Antibody mutations against GH17692 from Drosophila grimshawi

The starting design is an antibody Fv, a heavy and a light variable domain, sitting on a mostly helical face of GH17692, a protein from the fly Drosophila grimshawi; the sequence used may be only one domain of it. Every structure and every binding result described here is computed, and none has been measured. Residues are numbered sequentially along each chain as shown.

Target, GH17692: MADQYEVLESLALQESVETEILDKCRQSPNGATNMAELLADKRSHIAMPGIYLMAAMNLCSQGKVRVQQKGQHLTEDASTADNLIITLLN

Starting antibody, heavy then light: VH: EVQLVESGGDLVKPGGSLKLSCAASRFTYFFDYMSWVRQTPDKRLEWVATINLVVGIKYYPDSVKGRFTISRDNAKNTLYLQMSSLRSEDTAMYYCARHSFVSREYWGQGTSVTVSS VL: DVVMTQTPLSLPVSLGDQASISCRSSQSLLDDFGYNRLHWYLQKPGQSPKVLMYKASNRASGVSDRFSGSGSGTDFTLKISRVEAEDLGVYFCSQLLHAPITFGAGTKLELK

The antibody covers two target helices, one around Glu6 to Val17 and the other around Ala47 to Met57, together with the loop from Asp41 to Ile46 that leads into the second. Heavy Phe31 lies between the helices, touching target Ser10, Leu13, Gln14, Ile51 and Met54. Heavy Phe101 reaches target Leu13, Ala47, Met48 and Ile51, and light Phe33 covers target Leu13, Val17 and Met48. Around this greasy center are polar contacts: light Lys55 forms a salt bridge with target Glu9, light Asp32 forms one with target Lys42, and the backbone of the third light-chain loop hydrogen-bonds with the backbone of target Ser44 and Ile46.

The first mutation is heavy F101I, in the third heavy-chain loop. Phe101 lies against target Leu13, Ala47, Met48 and Ile51. The mutant is predicted to bind better than the starting design and becomes the parent. Ile101 keeps only Ala47 and Ile51, and nearby heavy Phe30 lets go of target Gln14, so the contacts alone do not account for the gain. Perhaps a smaller aliphatic side chain simply fits this nonpolar spot with less crowding.

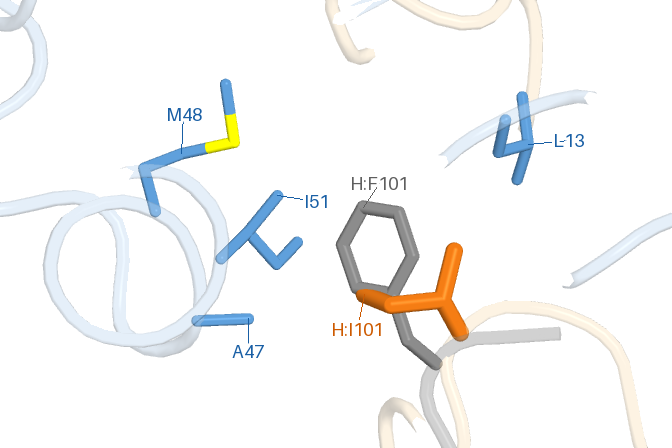
Heavy F101I near target Leu13, Ala47, Met48 and Ile51, with the old side chain in gray, the new one in orange and the target's residues in blue. Each close-up shows one of several predicted models, with close polar atoms joined by dashes; the text goes by what most predictions agree on, which may be fewer bonds.

The next mutant combines heavy N52D/V55T with light H98Q. In the parent, heavy Asn52 only grazes target Gly50, heavy Val55 rests on target Leu53 and Met54, and light His98 has marginal contact with target Ser44 and His45. Predicted affinity increases, and all three mutations are carried forward. The Asp52 side chain now hydrogen-bonds to the backbone of target Gly50, Thr55 touches target Pro49 and Leu53, and Gln98 grazes target Arg43 and Ile46. Heavy Arg104 also gains a salt bridge with target Glu6. The new hydrogen bond is a plausible contributor, but the three changes came together and the credit cannot be divided.

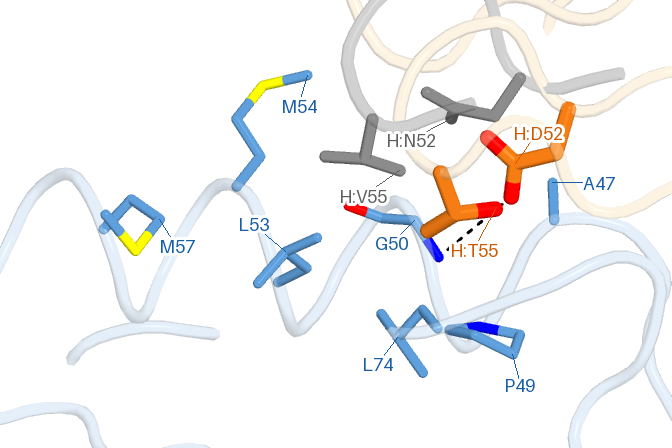
Heavy V55T and N52D near target Ala47, Pro49, Gly50, Leu53, Met54, Met57 and Leu74.

Light Y35G removes a whole side chain from the first light-chain loop. Tyr35 both hydrogen-bonds to target Glu9 and lies against it. By the model, the mutant is less likely to bind, and the parent is kept. Gly35 has no steady contact with the target, and light Tyr54 loses a hydrogen bond to target Glu6 as well. The likely reason is that glycine has no side chain with which to replace the polar and aromatic contact at Glu9.

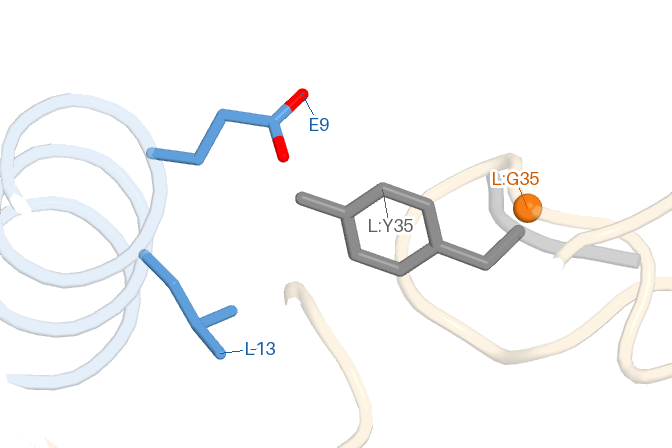
Light Y35G near target Glu9 and Leu13.

Heavy K58H changes the second heavy-chain loop where it meets target Glu76. Lys58 makes a salt bridge with that glutamate, rests against it, and pairs with it backbone to backbone. The mutation is predicted to be tolerated, with binding about level, so the parent does not change. His58 still touches Glu76 and hydrogen-bonds to it, though the salt bridge is gone. Histidine is polar enough to remain a reasonable neighbor for a glutamate, which may be why so little is lost.

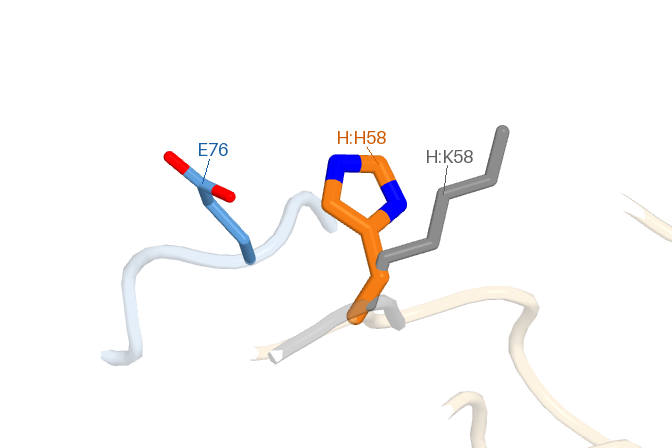
Heavy K58H near target Glu76.

With light F33K, a positive charge enters the greasy center. Phe33 touches target Leu13, Val17, Met48 and Ile51. Predicted binding is weaker, and the mutation is dropped. Lys33 keeps Leu13 and finds a salt bridge with target Glu20, but it gives up the other three hydrophobic neighbors, and the salt bridge between heavy Arg104 and target Glu6 disappears too. A charged side chain probably suits this nonpolar pocket poorly, and one new salt bridge does not appear to make up for it.

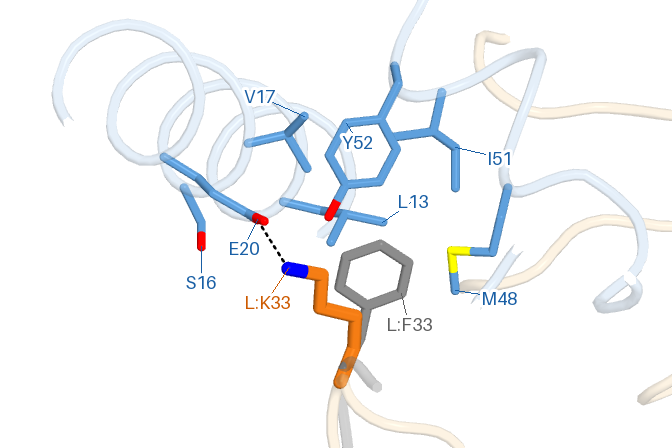
Light F33K near target Leu13, Ser16, Val17, Glu20, Met48, Ile51 and Tyr52.

Light A99Y puts a large aromatic residue in the third light-chain loop, where Ala99 touches only target Ile46. The mutant is predicted to bind better than the parent and takes its place. Tyr99 covers both target His45 and Ile46. Elsewhere, light Arg37 gains a hydrogen bond to target Ser44, light Asp32 reaches target Met48 and heavy Val102 reaches target Glu6, while heavy Arg104 loses its salt bridge with Glu6. The broader aromatic surface over the His45-Ile46 stretch is the likely source of the gain.

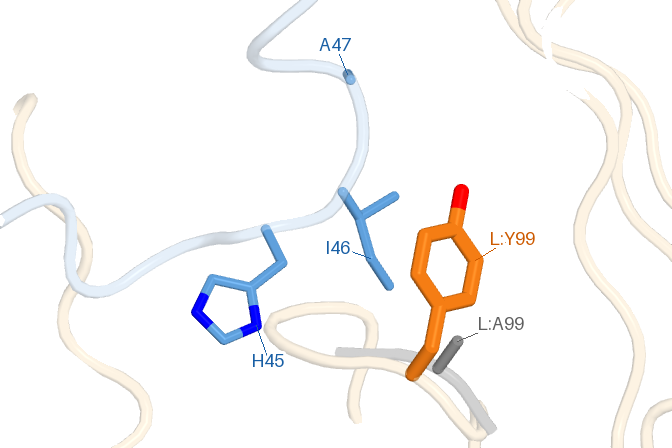
Light A99Y near target His45, Ile46 and Ala47.

The following mutant joins heavy D52W with light S28A/D31R. The Asp52 side chain holds the backbone of target Gly50, light Ser28 has no steady contact, and light Asp31 grazes target Ser44. The combination is predicted to be severely damaging, and the parent stays. Trp52 spreads over target Ala47, Pro49 and Gly50 but loses the hydrogen bond, and the whole antibody shifts on the target. Heavy Phe31 leaves target Ser10, Leu13 and Gln14 for Leu53. Ala28 still touches nothing, and Arg31 only grazes target His45. Tryptophan may be too large for a place that held aspartate, though the light-chain changes cannot be excluded.

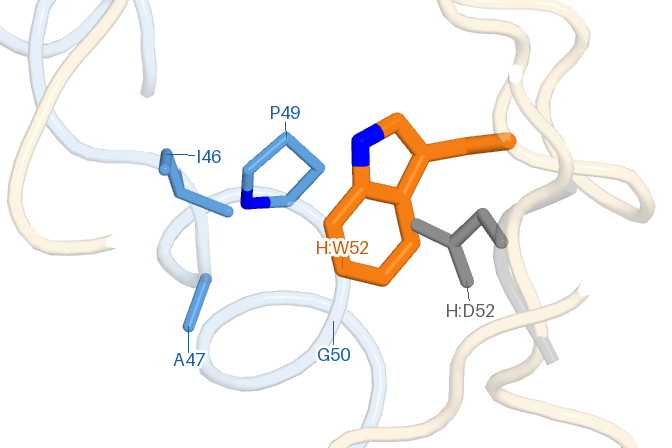
Heavy D52W near target Ile46, Ala47, Pro49 and Gly50.

Next come heavy R26I/V102K and light L97T. Arg26 has no steady contact. Val102 touches target Glu6, Glu9 and Ser10. Light Leu97 lies against target Arg43 and Ser44, and its backbone bonds with Ser44, His45 and Ile46. Predicted affinity decreases sharply, and none of the three is kept. Lys102 holds on to both glutamates, but Thr97 retains only the backbone hydrogen bond to Ser44. Heavy Phe31 also loses Leu13 and Gln14, and light Arg37 loses Ser44. The smaller, more polar threonine may grip the loop less well than leucine, but the blame cannot be assigned within this trio.

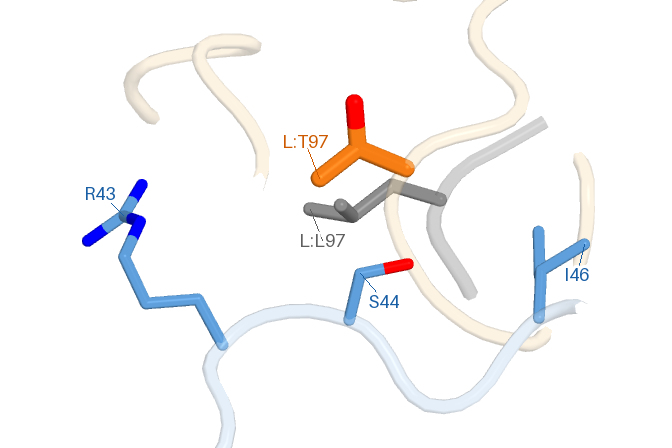
Light L97T near target Arg43, Ser44 and Ile46.

Light R37V tests a side chain with two polar partners: Arg37 hydrogen-bonds to target Ser44 and to the backbone of target Ile46. Far weaker binding is predicted, and the parent remains. Val37 rests against target His45 but recovers neither bond. Light Asp32 also loses its hydrogen bond to the backbone of Ser44, and heavy Phe31 again parts from Leu13 and Gln14. Valine's side chain cannot hydrogen-bond, which probably leaves this polar loop poorly served.

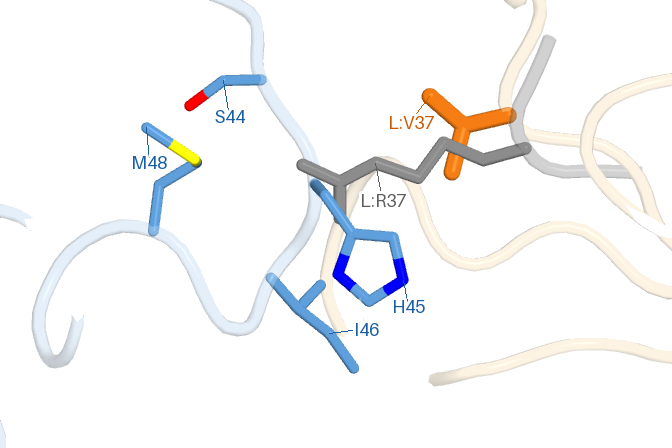
Light R37V near target Ser44, His45, Ile46 and Met48.

Heavy Y59N lies at the edge of the second heavy-chain loop. In the current parent, Tyr59 does no more than graze target Pro49. The swap is predicted to be neutral, and the parent is retained. Asn59 has no steady contact with the target, while heavy Val102 loses Ser10 and light Leu97 loses a backbone bond with Ile46. With so slight a contact at the start, there was probably little for this position to lose.

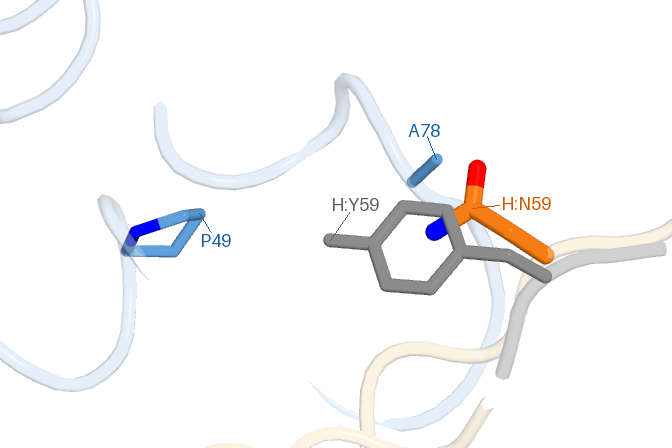
Heavy Y59N near target Pro49 and Ala78.

Another triple mutant carries heavy D52I/K58S and light Y54R. Asp52 again supplies the hydrogen bond to the backbone of target Gly50, Lys58 pairs with target Glu76 backbone to backbone, and light Tyr54 grazes target Glu6. The model expects much worse binding, and the parent holds. Ile52 barely reaches target Pro49 and Leu53, Ser58 keeps the backbone pairing, and Arg54 settles against Glu6. The antibody shifts once more, and heavy Phe31 trades Ser10, Leu13 and Gln14 for Leu53. Isoleucine has no polar group to replace aspartate's hydrogen bond, which may matter here, but the trio does not isolate it.

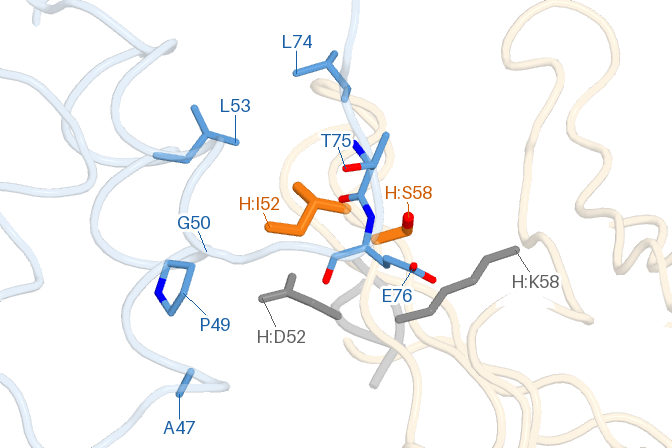
Heavy K58S and D52I near target Ala47, Pro49, Gly50, Leu53, Leu74, Thr75 and Glu76.

Light R37T returns to the arginine that bonds with target Ser44 and the backbone of target Ile46, this time with a small polar replacement. The mutant is much less likely to bind, by the model, and is set aside. Thr37 has no steady contact. Light Asp32 loses both Met48 and the backbone of Ser44, and light Gln98 loses the backbone of Arg43. Threonine is polar but much shorter than arginine, so polarity without reach seems not to be enough.

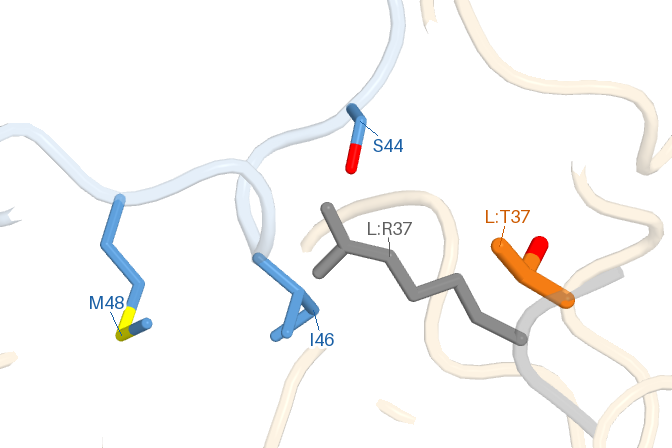
Light R37T near target Ser44, Ile46 and Met48.

Three heavy-chain mutations follow together, G56N/Y59F/S103D. Gly56 grazes target Glu76, Tyr59 grazes target Pro49, and Ser103 rests against target Glu6. The mutant is predicted to bind far worse, so the parent is unchanged. Asn56 still grazes Glu76, Phe59 gains firmer contact with Pro49 and Ala78, and Asp103 hydrogen-bonds to target His45. Meanwhile heavy Phe31 loses Ser10, Leu13 and Gln14. A negative charge brought in beside Glu6 could be repelled, which would fit the result, but no single mutation can be held responsible.

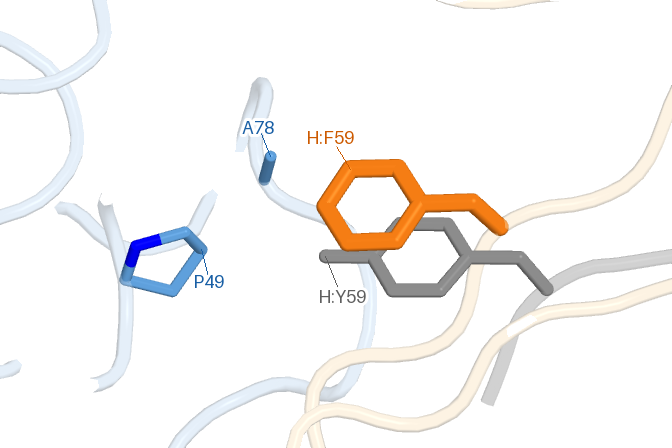
Heavy Y59F near target Pro49 and Ala78.

Light Y99L asks whether a greasy side chain can stand in for the tyrosine that covers target His45 and Ile46. Predicted binding is weaker, and Tyr99 stays. Leu99 touches the same two residues and even adds a backbone hydrogen bond to His45, so its own contacts do not explain the loss. Around it, heavy Val102 loses Glu6, light Arg37 loses the backbone of Ile46, and the backbone of light Leu97 loses Ser44. The missing aromatic ring is one plausible reason, since leucine is hydrophobic too.

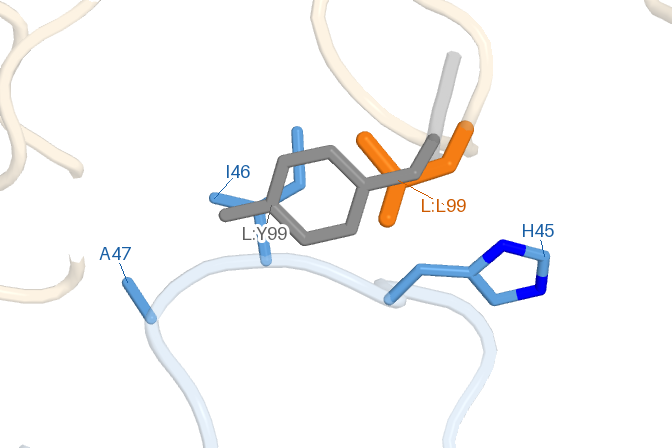
Light Y99L near target His45, Ile46 and Ala47.

Heavy F31D/D32N/I57E changes the center and the edge of the heavy-chain contact at once. Phe31 touches target Ser10, Leu13, Gln14 and Ile51, Asp32 has no steady contact, and Ile57 lies against target Glu76 and Asp77. The trio is predicted to be advantageous, and it becomes the parent. Asp31 makes no steady contact, but the Asn32 side chain hydrogen-bonds to the backbone of target Ala47 and rests against that residue. Glu57 only grazes target Ala81, and heavy Arg104 regains its salt bridge with Glu6. The new polar contacts may outweigh the loss of phenylalanine, though the share of each mutation is unknown.

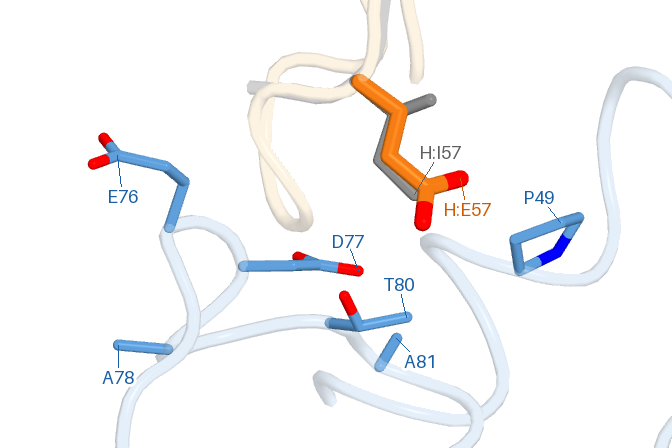
Heavy I57E near target Pro49, Glu76, Asp77, Ala78, Thr80 and Ala81.

The next mutant pairs heavy Y29F with light L96A/Q98F. Tyr29 hydrogen-bonds to target Gln14, Leu96 grazes target Ser44 and Ile46, and the Gln98 side chain bonds to the backbone of target Arg43 while touching His45. The mutant is predicted to bind worse, and the parent is kept. Phe29 moves onto target Leu11, Ala96 grazes only Ile46, and Phe98 keeps His45. The salt bridge from heavy Arg104 to Glu6 is lost, as are two contacts of light Leu97. Phenylalanine's side chain cannot form the hydrogen bonds that Tyr29 and Gln98 made, a likely cost, though the three effects remain entangled.

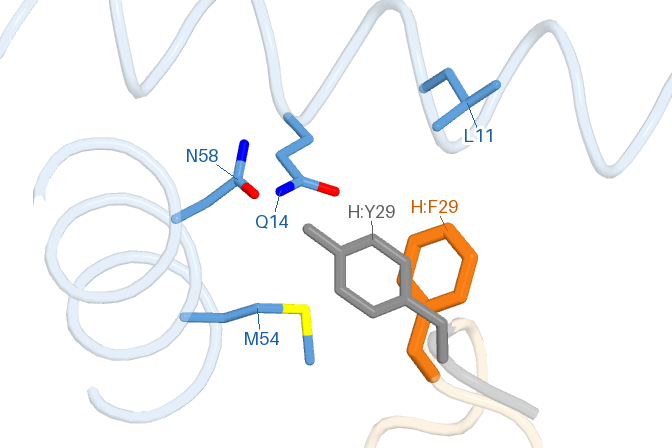
Heavy Y29F near target Leu11, Gln14, Met54 and Asn58.

Heavy T55F is a single change beside the second target helix, where Thr55 touches target Pro49 and Leu53. Predicted affinity falls steeply, and the mutation goes no further. Phe55 gathers many new neighbors: target Met35, Leu39, Pro49, Thr80, Ala81 and Leu84. Yet heavy Asp52 loses its hydrogen bond to the backbone of Gly50, and heavy Val54 loses Gly50 and Met54, even as heavy Asn32 picks up Met48, Pro49 and the backbone of Gly50. The bulky ring probably disturbs its neighbors more than its added hydrophobic contact repays.

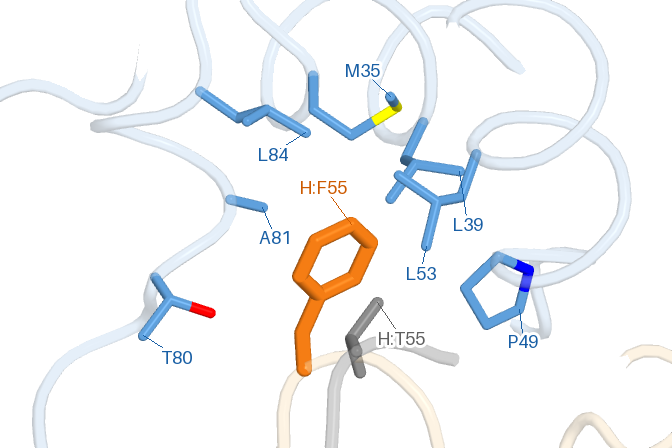
Heavy T55F near target Met35, Leu39, Pro49, Leu53, Thr80, Ala81 and Leu84.

Heavy F30L/V54Y/R104N touches three separate parts of the heavy-chain surface. Phe30 lies on target Ser10 and Leu11, Val54 on Gly50, Leu53 and Met54, and Arg104 makes salt bridges with Asp3 and Glu6. Predicted binding is essentially unchanged, and the parent stands. Leu30 only grazes Glu6, Val7 and Ser10, Tyr54 keeps Gly50 and Met54, and Asn104 has no steady contact. Light Tyr35 gains Leu13, and light Tyr54 gains a hydrogen bond to Glu6. Those gains may offset the lost charge pairing, but the contacts do not settle how.

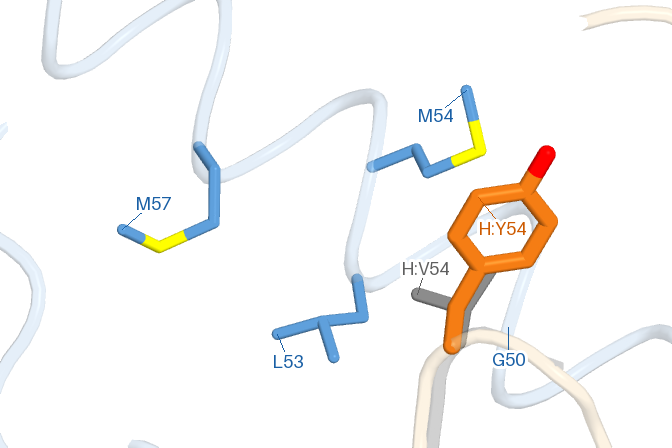
Heavy V54Y near target Gly50, Leu53, Met54 and Met57.

The best design overall is therefore the parent that carries heavy F31D/D32N/N52D/V55T/I57E/F101I and light H98Q/A99Y. It is predicted to bind far better than the starting antibody.

Final antibody, heavy then light: VH: EVQLVESGGDLVKPGGSLKLSCAASRFTYFDNYMSWVRQTPDKRLEWVATIDLVTGEKYYPDSVKGRFTISRDNAKNTLYLQMSSLRSEDTAMYYCARHSIVSREYWGQGTSVTVSS VL: DVVMTQTPLSLPVSLGDQASISCRSSQSLLDDFGYNRLHWYLQKPGQSPKVLMYKASNRASGVSDRFSGSGSGTDFTLKISRVEAEDLGVYFCSQLLQYPITFGAGTKLELK

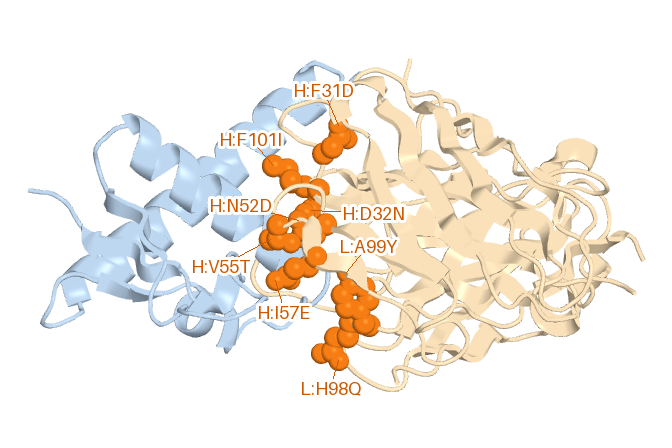
The whole final complex, with the target in pale blue, the binder in pale orange and the side chains that differ from the start as orange spheres.

What this target wants, as far as the predictions go, is a greasy center framed by well-placed polar groups. Light position 33 favors an aromatic, hydrophobic residue against target Leu13, Val17, Met48 and Ile51, and a lysine there is predicted to cost binding. Heavy position 101 favors isoleucine over phenylalanine in the same region. Heavy Phe31 is not essential, since the best design has aspartate there, though that change was only seen alongside D32N and I57E.

Around the target's Arg43 to Ile46 loop, the clearest preference is for arginine at light position 37, where both valine and threonine are predicted to be very damaging. Light position 99 favors tyrosine over alanine and leucine. Leucine at light position 97 and glutamine at light position 98 look worth keeping, but their replacements were tested only in groups. Light position 35 favors tyrosine over glycine, facing Glu9.

Near Gly50, the predictions favor a small polar residue at heavy position 55 and warn against phenylalanine. Aspartate at heavy position 52 looks suited to the Gly50 backbone, and tryptophan and isoleucine appeared only in poor combinations. Asparagine at heavy position 32 may help through the Ala47 backbone. The rim is more forgiving: K58H and Y59N change little on their own, and the loss of Arg104's salt bridges is tolerated in the one combination that tested it. The general caution is against bulk or hydrophobic contact that displaces a polar partner, because more contact did not reliably mean better predicted binding.